# Tuning a minibinder against VraR, swap by swap

The target is the response regulator protein VraR from Actinomycetes, possibly just one domain of it. The site is mostly helical, with a nonpolar patch bordered by charged side chains and short loops.

Target sequence: MSAEASLAAGARTRPELLEGLTEREVEVLARVAVGEANAEIGVSLHLSTATARTYVSRLLHKLGARDRSQLVILDYESGLVSPGGAEPS

Starting 89-residue minibinder: MSAAERAARRARRRLRIQYEGSDPPSPGLRRAVAYVERADPDLILAAARPETPEARRLGAEFMRGAREAFRDSFPVTPDRLPYLLFGPQ

Predicted complex (target, then binder):
Amino acid sequence: MSAEASLAAGARTRPELLEGLTEREVEVLARVAVGEANAEIGVSLHLSTATARTYVSRLLHKLGARDRSQLVILDYESGLVSPGGAEPS
Amino acid sequence: MSAAERAARRARRRLRIQYEGSDPPSPGLRRAVAYVERADPDLILAAARPETPEARRLGAEFMRGAREAFRDSFPVTPDRLPYLLFGPQ
């Protein structure tokens, strides 16, 4: 689904941004969004730090993000970890 | 340590993790790290916990500077930066 098909007032999250990610990539994105460094992601997901770094690099490429902070923003827009900015309350 | 010092440390850590995990960090992320490092911890706390009219006013002052720091890196909306700085809350 394109971004223009989502009305700003009627759709505050864009879960379609995550289409094309594997389940593991989605898990890594969630850990990035909650503020884990690559070593911490490795602990959380039972990966080496180097493997976590490779997943982050793959996410940057797949999502067109220029750096890790944009992955956090993309998580926000997709609604993956928290609909905080999009949350009803 | 005060609540304000704790809030500042957490926000600074969240940005530092994204900065250090990027190769290279975007210009906006670099400016935002510098801005948040220098910002008054009381303003950071107010932005993190905008629960009273006073906190909302002081937090808005901090958030204006944060938006200016990020202005060239990606579109800035009121919702994106609190998520990046403070996480899902």
């Amino acid at each position: 689904m394109s971004a223009e098909a989502s009305l700003a007032a009627g759709a505050r999250t864009r879960p379609e941004l995550l289409e094309g990610l594997t389940e593991r990539e989605v898990e890594v994105l969630a850990r990035v969004a909650v503020g884990e460094a690559n070593a911490e992601i490795g602990v959380s997901l039972h990966l080496s730090t180097a493997t976590a770094r490779t997943y982050v690099s793959r996410l940057l490429h797949k999502l067109g993000a220029r750096d890790r902070s944009q992955l956090v923003i993309l998580d926000y827009e997709s609604g993956l970890v928290s609909p905080g900015g999009a949350e009803p309350s | 340590m005060s609540a304000a010092e704790r809030a500042a440390r957490r926000a600074r850590r969240r940005l530092r993790i994204q900065y250090e995990g990027s190769d290279p960090p975007s210009p906006g992320l670099r400016r935002a790290v510098a801005y948040v490092e220098r910002a008054d911890p009381d303003l950071i706390l107010a932005a993190a916990r905008p629960e009273t009219p006073e906190a909302r006013r002081l937090g808005a002052e901090f958030m204006r500077g944060a938006r200016e720091a990020f202005r060239d890196s990606f579109p800035v909306t009121p919702d994106r930066l609190p998520y990046l700085l403070f996480g899902p809350q």

All structures and binding effects here are computed, not measured. Each round makes its swaps in the reference, meaning the best binder so far.

## The nonpolar patch and neighboring loops

Round 1 tries F74Y, and its predicted effect on binding is negative. Either ring rests on target Gln70 and Ile73, so the local contacts don't explain the drop. Elsewhere, binder Arg14 loses a hydrogen bond to the target's Val34 backbone. The starting design remains the reference.

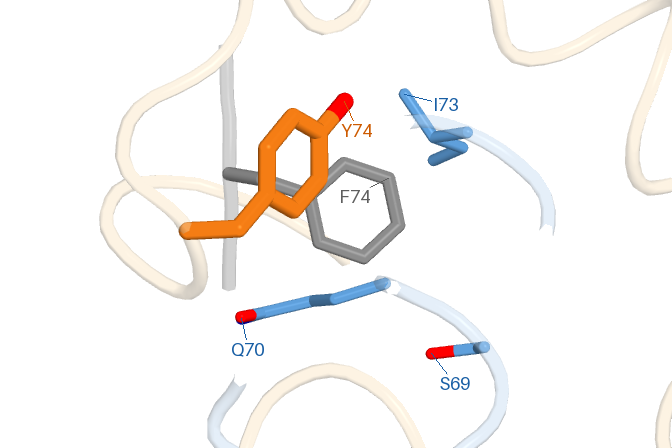
F74Y beside target Ser69, Gln70 and Ile73, with the old side chain gray, the new one orange and target residues blue. Dashes in these pictures mark polar contacts in a single prediction; only those that persist from model to model count as bonds in the text.

Round 2, Q18L with G21E — predicted call: better. In binder helix 1, Leu18 gives up glutamine's hydrogen bond to target Arg68 but still lies against Arg68, Ser69 and Val72. Where glycine only grazed the target, Glu21 meets its Ala37, Asn38 and Arg68, hydrogen bonding to Asn38's backbone and side chain. Filling that gap plausibly helps, though neither swap is isolated. Both carry forward.

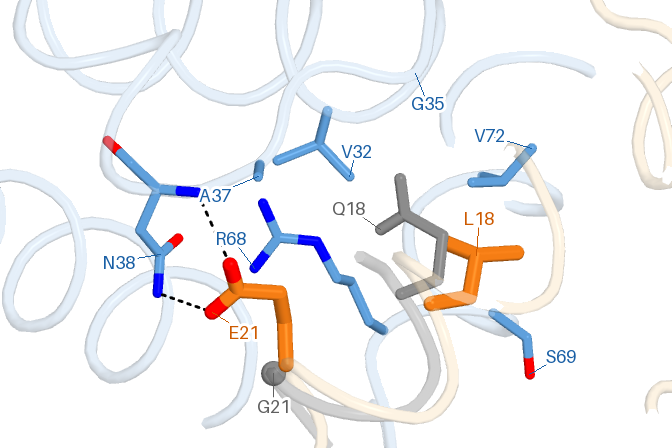
Q18L and G21E with target Ala37, Asn38, Arg68, Ser69 and Val72.

Introduce P24D in round 3 and what you get is a predicted improvement in binding. The loop proline hardly reached target Asp67, whereas aspartate forms a salt bridge and a backbone hydrogen bond with target Arg66. Pairing those charges probably steadies the loop, and binder Ser26 now touches that arginine too. This becomes the reference.

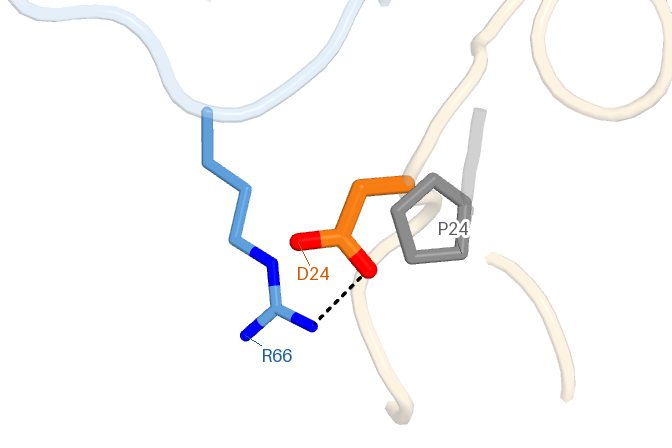
P24D next to target Arg66.

## Helix 5 and the contacts around it

In round 4, the modelled effect of L29R, R80L and L84A is strongly negative. Binder Arg29, in helix 2, abandons leucine's contacts with target Asp67 and Ser69. In helix 5, Leu80 loses the salt bridge to target Glu77, and Ala84 is too short to cover target Ser69, Val72 and Ile73. Lost leucine packing is a likely cause, and the swaps are dropped.

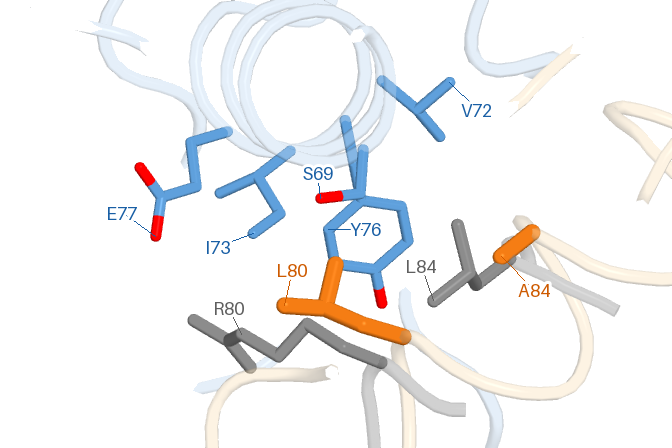
R80L and L84A with target Ser69, Val72, Ile73, Tyr76 and Glu77.

Round 5, R14L, S26R and Y83S — computed call: far worse. The variant cannot be placed reliably on the target, so its contacts are unknown. The old side chains hydrogen bonded to the target's Ala33 backbone, Asp67 and Asp75, respectively, and any of those losses could contribute.

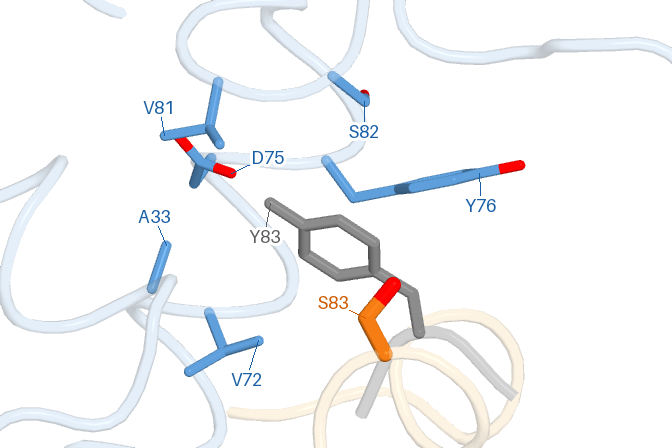
Y83S laid onto the earlier design's pose, near target Val72, Asp75 and Tyr76.

Make Y83R alone in round 6 and you get a decline in predicted binding. Tyrosine sat against target Val72 and Tyr76 while hydrogen bonding to Asp75. Arginine keeps only the Tyr76 contact and forms no salt bridge with the aspartate. This spot seems to suit a ring with a polar tip, so tyrosine stays.

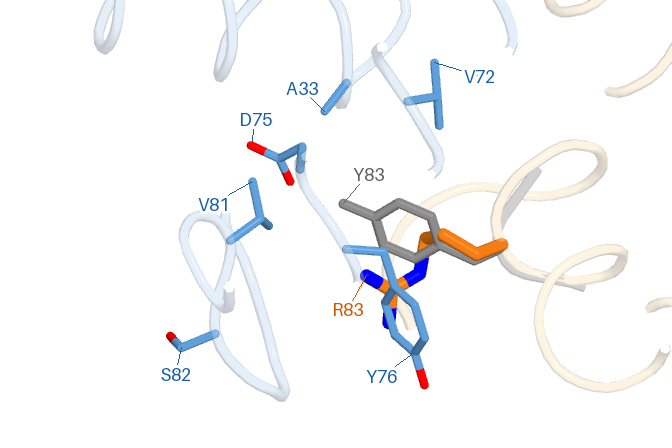
Y83R among target Val72, Asp75 and Tyr76.

The expected effect of round 7's R13Q and L84Q is negative. Binder Gln13 loses helix 1's salt bridge to target Glu40. Gln84 keeps leucine's neighbors and adds a hydrogen bond to the target's Ser69 backbone, but puts an amide on a greasy surface. Either change could be the cost, and neither is kept.

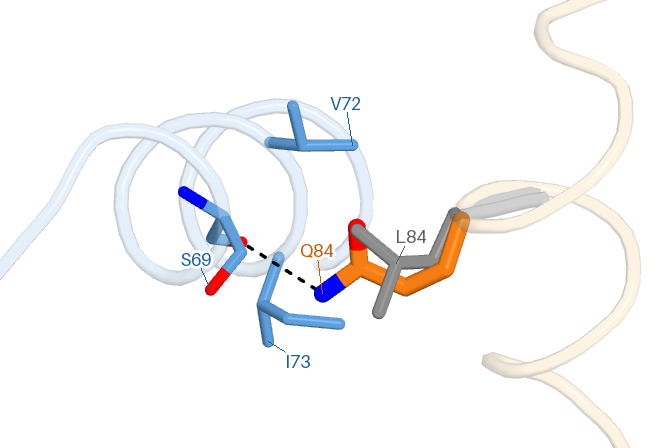
L84Q against target Ser69, Val72 and Ile73.

## Around target Asp67 and Ser69

Round 8, L18V, L29I and L84Y — predicted call: far worse. The beta-branched Val18 and Ile29 each retain only target Ser69, while the bulkier Tyr84 touches the same residues as leucine did. Binder Asp24 and Ser26 also lose hydrogen bonds to target Arg66 and Asp67, suggesting that the new shapes together unsettle the loop.

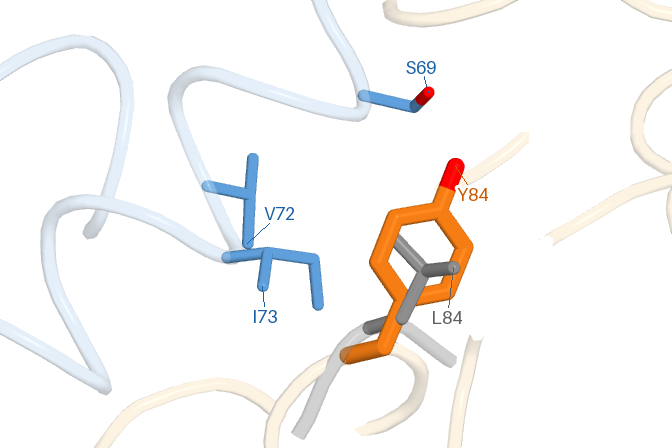
L84Y with target Ser69, Val72 and Ile73.

Put in S26V and L29N for round 9 and modelled binding falls steeply. Valine still touches target Arg66 but loses serine's side-chain and backbone hydrogen bonds to target Asp67. Binder Asn29 bonds to that aspartate instead, at the price of leucine's packing, and apparently cannot compensate. The reference is unchanged.

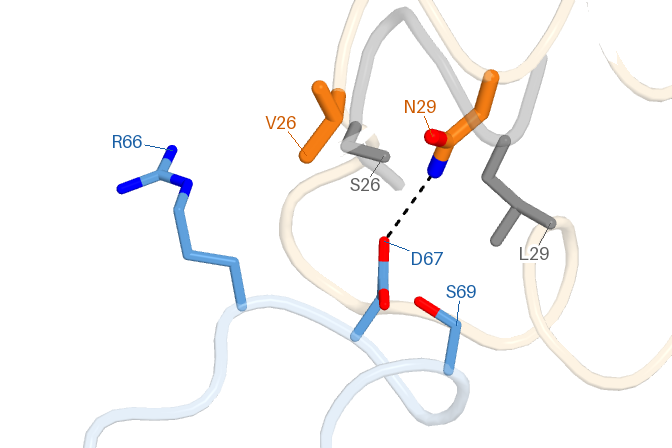
S26V and L29N beside target Arg66, Asp67 and Ser69.

## The edge at target Tyr76 and Glu77

In round 10, the predicted effect of L18A and R80E is neutral. Binder Ala18 gives up most of leucine's packing. Glu80 still lies on target Ile73 and Tyr76, but faces Glu77 with a like charge where there was a salt bridge. The contacts don't explain this tolerance, though it suggests neither lost interaction is essential. The pair is not adopted.

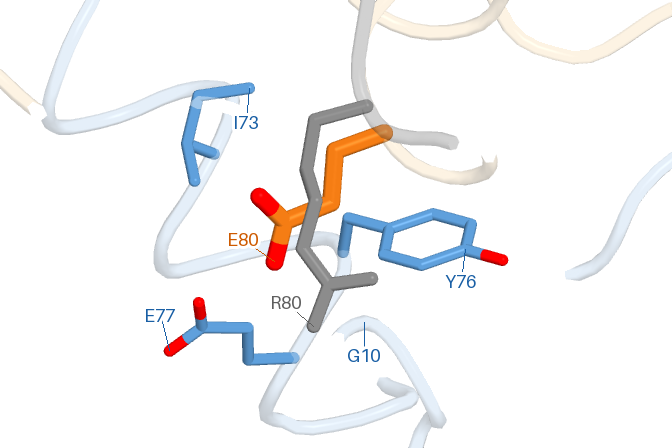
R80E near target Ile73, Tyr76 and Glu77.

Round 11, I17V, D79E and R80Q — computed call: no real difference. Valine touches target Ala37 as isoleucine did, and binder Glu79 bonds to target Tyr76 through its backbone. Gln80 keeps arginine's packing and trades the salt bridge for a hydrogen bond to target Glu77. These look like near-equivalent contacts, and the reference stands.

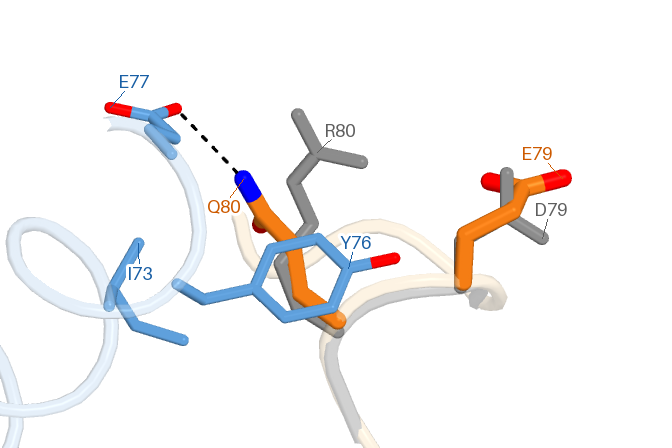
R80Q and D79E with target Ile73, Tyr76 and Glu77.

## The binder's loops and the end of helix 1

Introduce S22H and S26K in round 12 and you get a large decline in predicted binding. No dependable placement emerges. The loop serines hydrogen bonded to the target's Arg68 backbone and to Asp67, respectively, and larger side chains may simply not fit there.

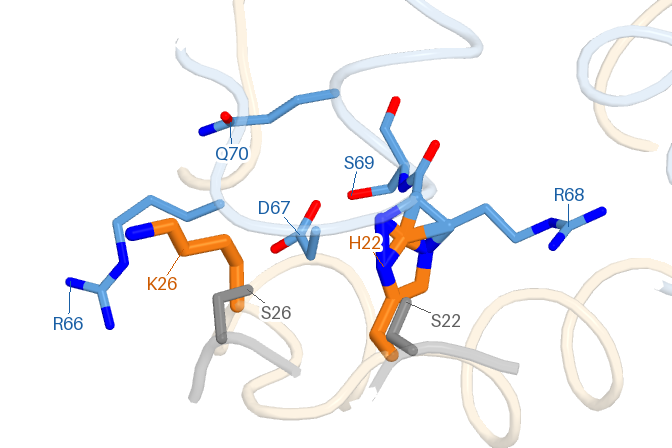
S22H and S26K with target Arg66, Asp67 and Arg68.

Round 13 repeats F74Y on the current reference, and its modelled effect is neutral. Both rings again rest on target Gln70 and Ile73, and the hydroxyl adds no new bond. Set beside round 1, this suggests that a swap's cost depends on the surrounding design. Phenylalanine stays.

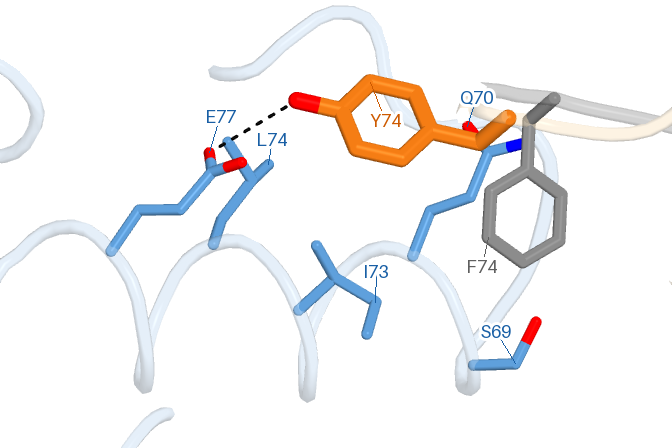
F74Y near target Gln70, Ile73, Leu74 and Glu77.

Round 14, L18M, F74L and L84S — predicted call: far worse. Methionine loses target Val72, while binder Leu74 and Ser84 scarcely reach the target. The binder shifts, and its Arg80 comes away from target Ile73, Tyr76 and Glu77. Stripping so much nonpolar cover at once probably unseats it.

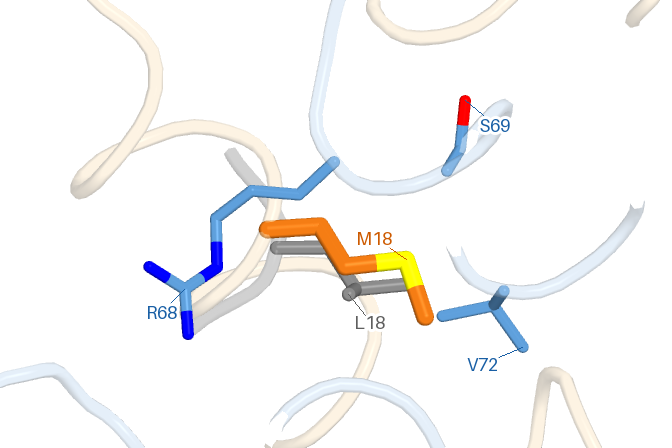
L18M beside target Arg68, Ser69 and Val72.

Swap in E21L alone for round 15 and expected binding drops sharply. Leucine's side chain cannot reproduce glutamate's hydrogen bonds to target Asn38, and the variant has no trustworthy bound arrangement. That points to a need for a suitable polar group at this end of helix 1.

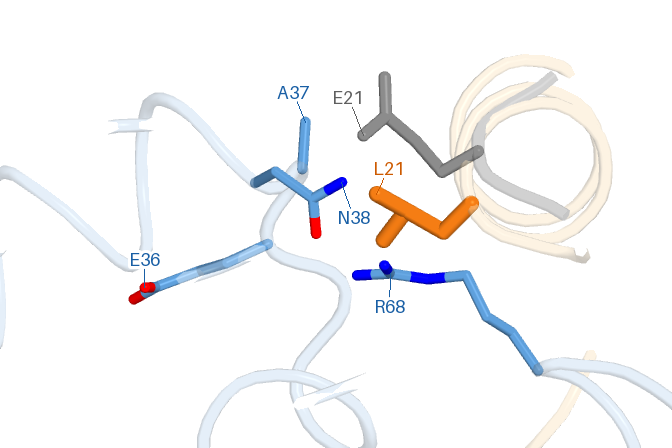
E21L laid onto the earlier design's pose, near target Ala37, Asn38 and Arg68.

The computed effect of E21R and F74E in round 16 is strongly negative. Binder Arg21 loses the bonds to target Asn38 and brings its positive charge close to target Arg53. Glu74 loses the ring's hold on target Gln70 and Ile73. Repulsion and lost packing may both count, and the swaps are discarded.

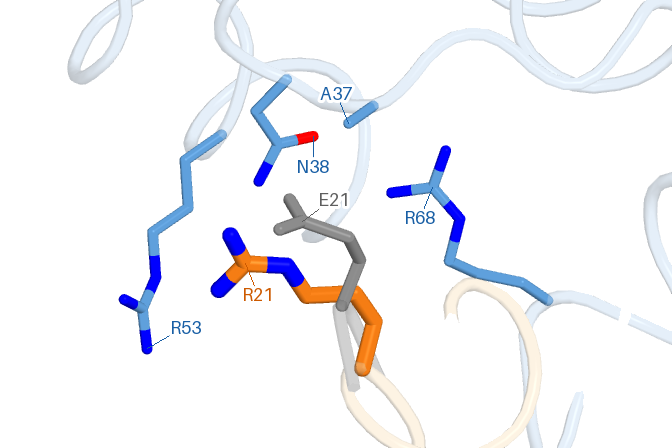
E21R with target Ala37, Asn38, Arg53 and Arg68.

Round 17, E21N, Y35H and R80Q — predicted call: better. Binder Asn21 keeps glutamate's packing and its bond to the target's Asn38 backbone, exchanging the bond to that residue's side chain for a backbone hydrogen bond to target Arg68. Gln80 hydrogen bonds to target Glu77 in place of the salt bridge, and binder position 35 has no lasting contact before or after. Since R80Q was in a neutral set earlier, Asn21 is a plausible contributor, but nothing isolates it. All three carry forward.

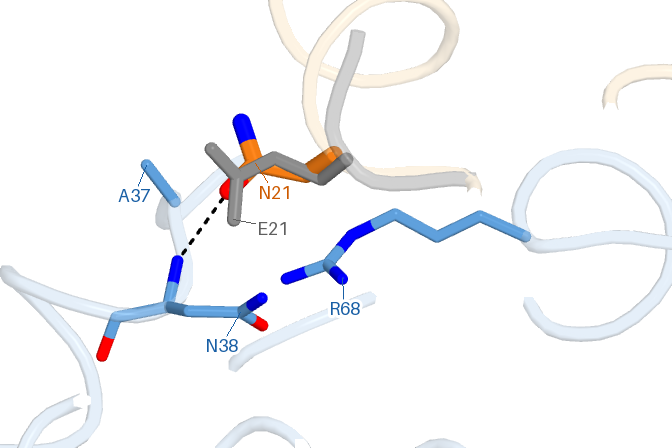
E21N beside target Ala37, Asn38 and Arg68.

## The interface as a whole

The best design comes from round 17 and carries Q18L, G21N, P24D, Y35H and R80Q. It is predicted to bind far better than the start, with a confidently modelled interface.

Final sequence: MSAAERAARRARRRLRILYENSDDPSPGLRRAVAHVERADPDLILAAARPETPEARRLGAEFMRGAREAFRDSFPVTPDQLPYLLFGPQ

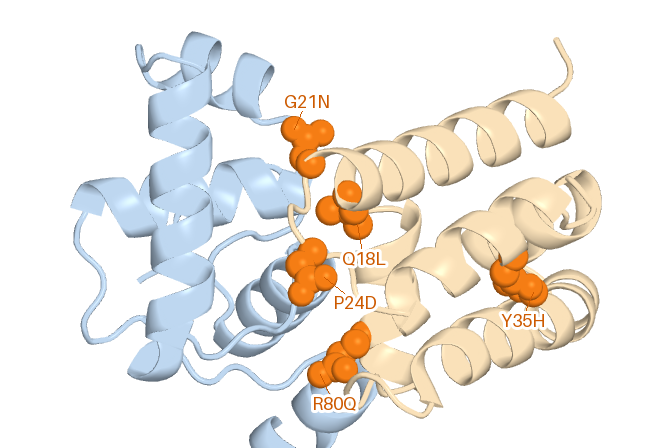
The final complex, with the target pale blue, the binder pale orange and side chains that differ from the start as orange spheres.

Along the target's loops, the predictions favor well-fitted polar groups. That means asparagine or glutamate at binder position 21 facing target Asn38, aspartate at 24 for target Arg66, and serines at 22 and 26 for the target's Arg68 backbone and Asp67.

Over the target helix bearing Ser69, Val72, Ile73 and Tyr76, they favor nonpolar cover from binder Leu29, Phe74 and Leu84, plus Tyr83, whose hydroxyl can reach target Asp75. The case for those leucines and the serines rests on combined swaps. Binder positions 17, 18, 79 and 80 look more forgiving, each having changed within a neutral set.

The predictions argue against leucine at binder position 21 and arginine at 83. With less certainty about the individual swaps, they also disfavor a positive charge near target Arg53, bulk in place of the loop serines, and small or polar replacements for binder Leu84.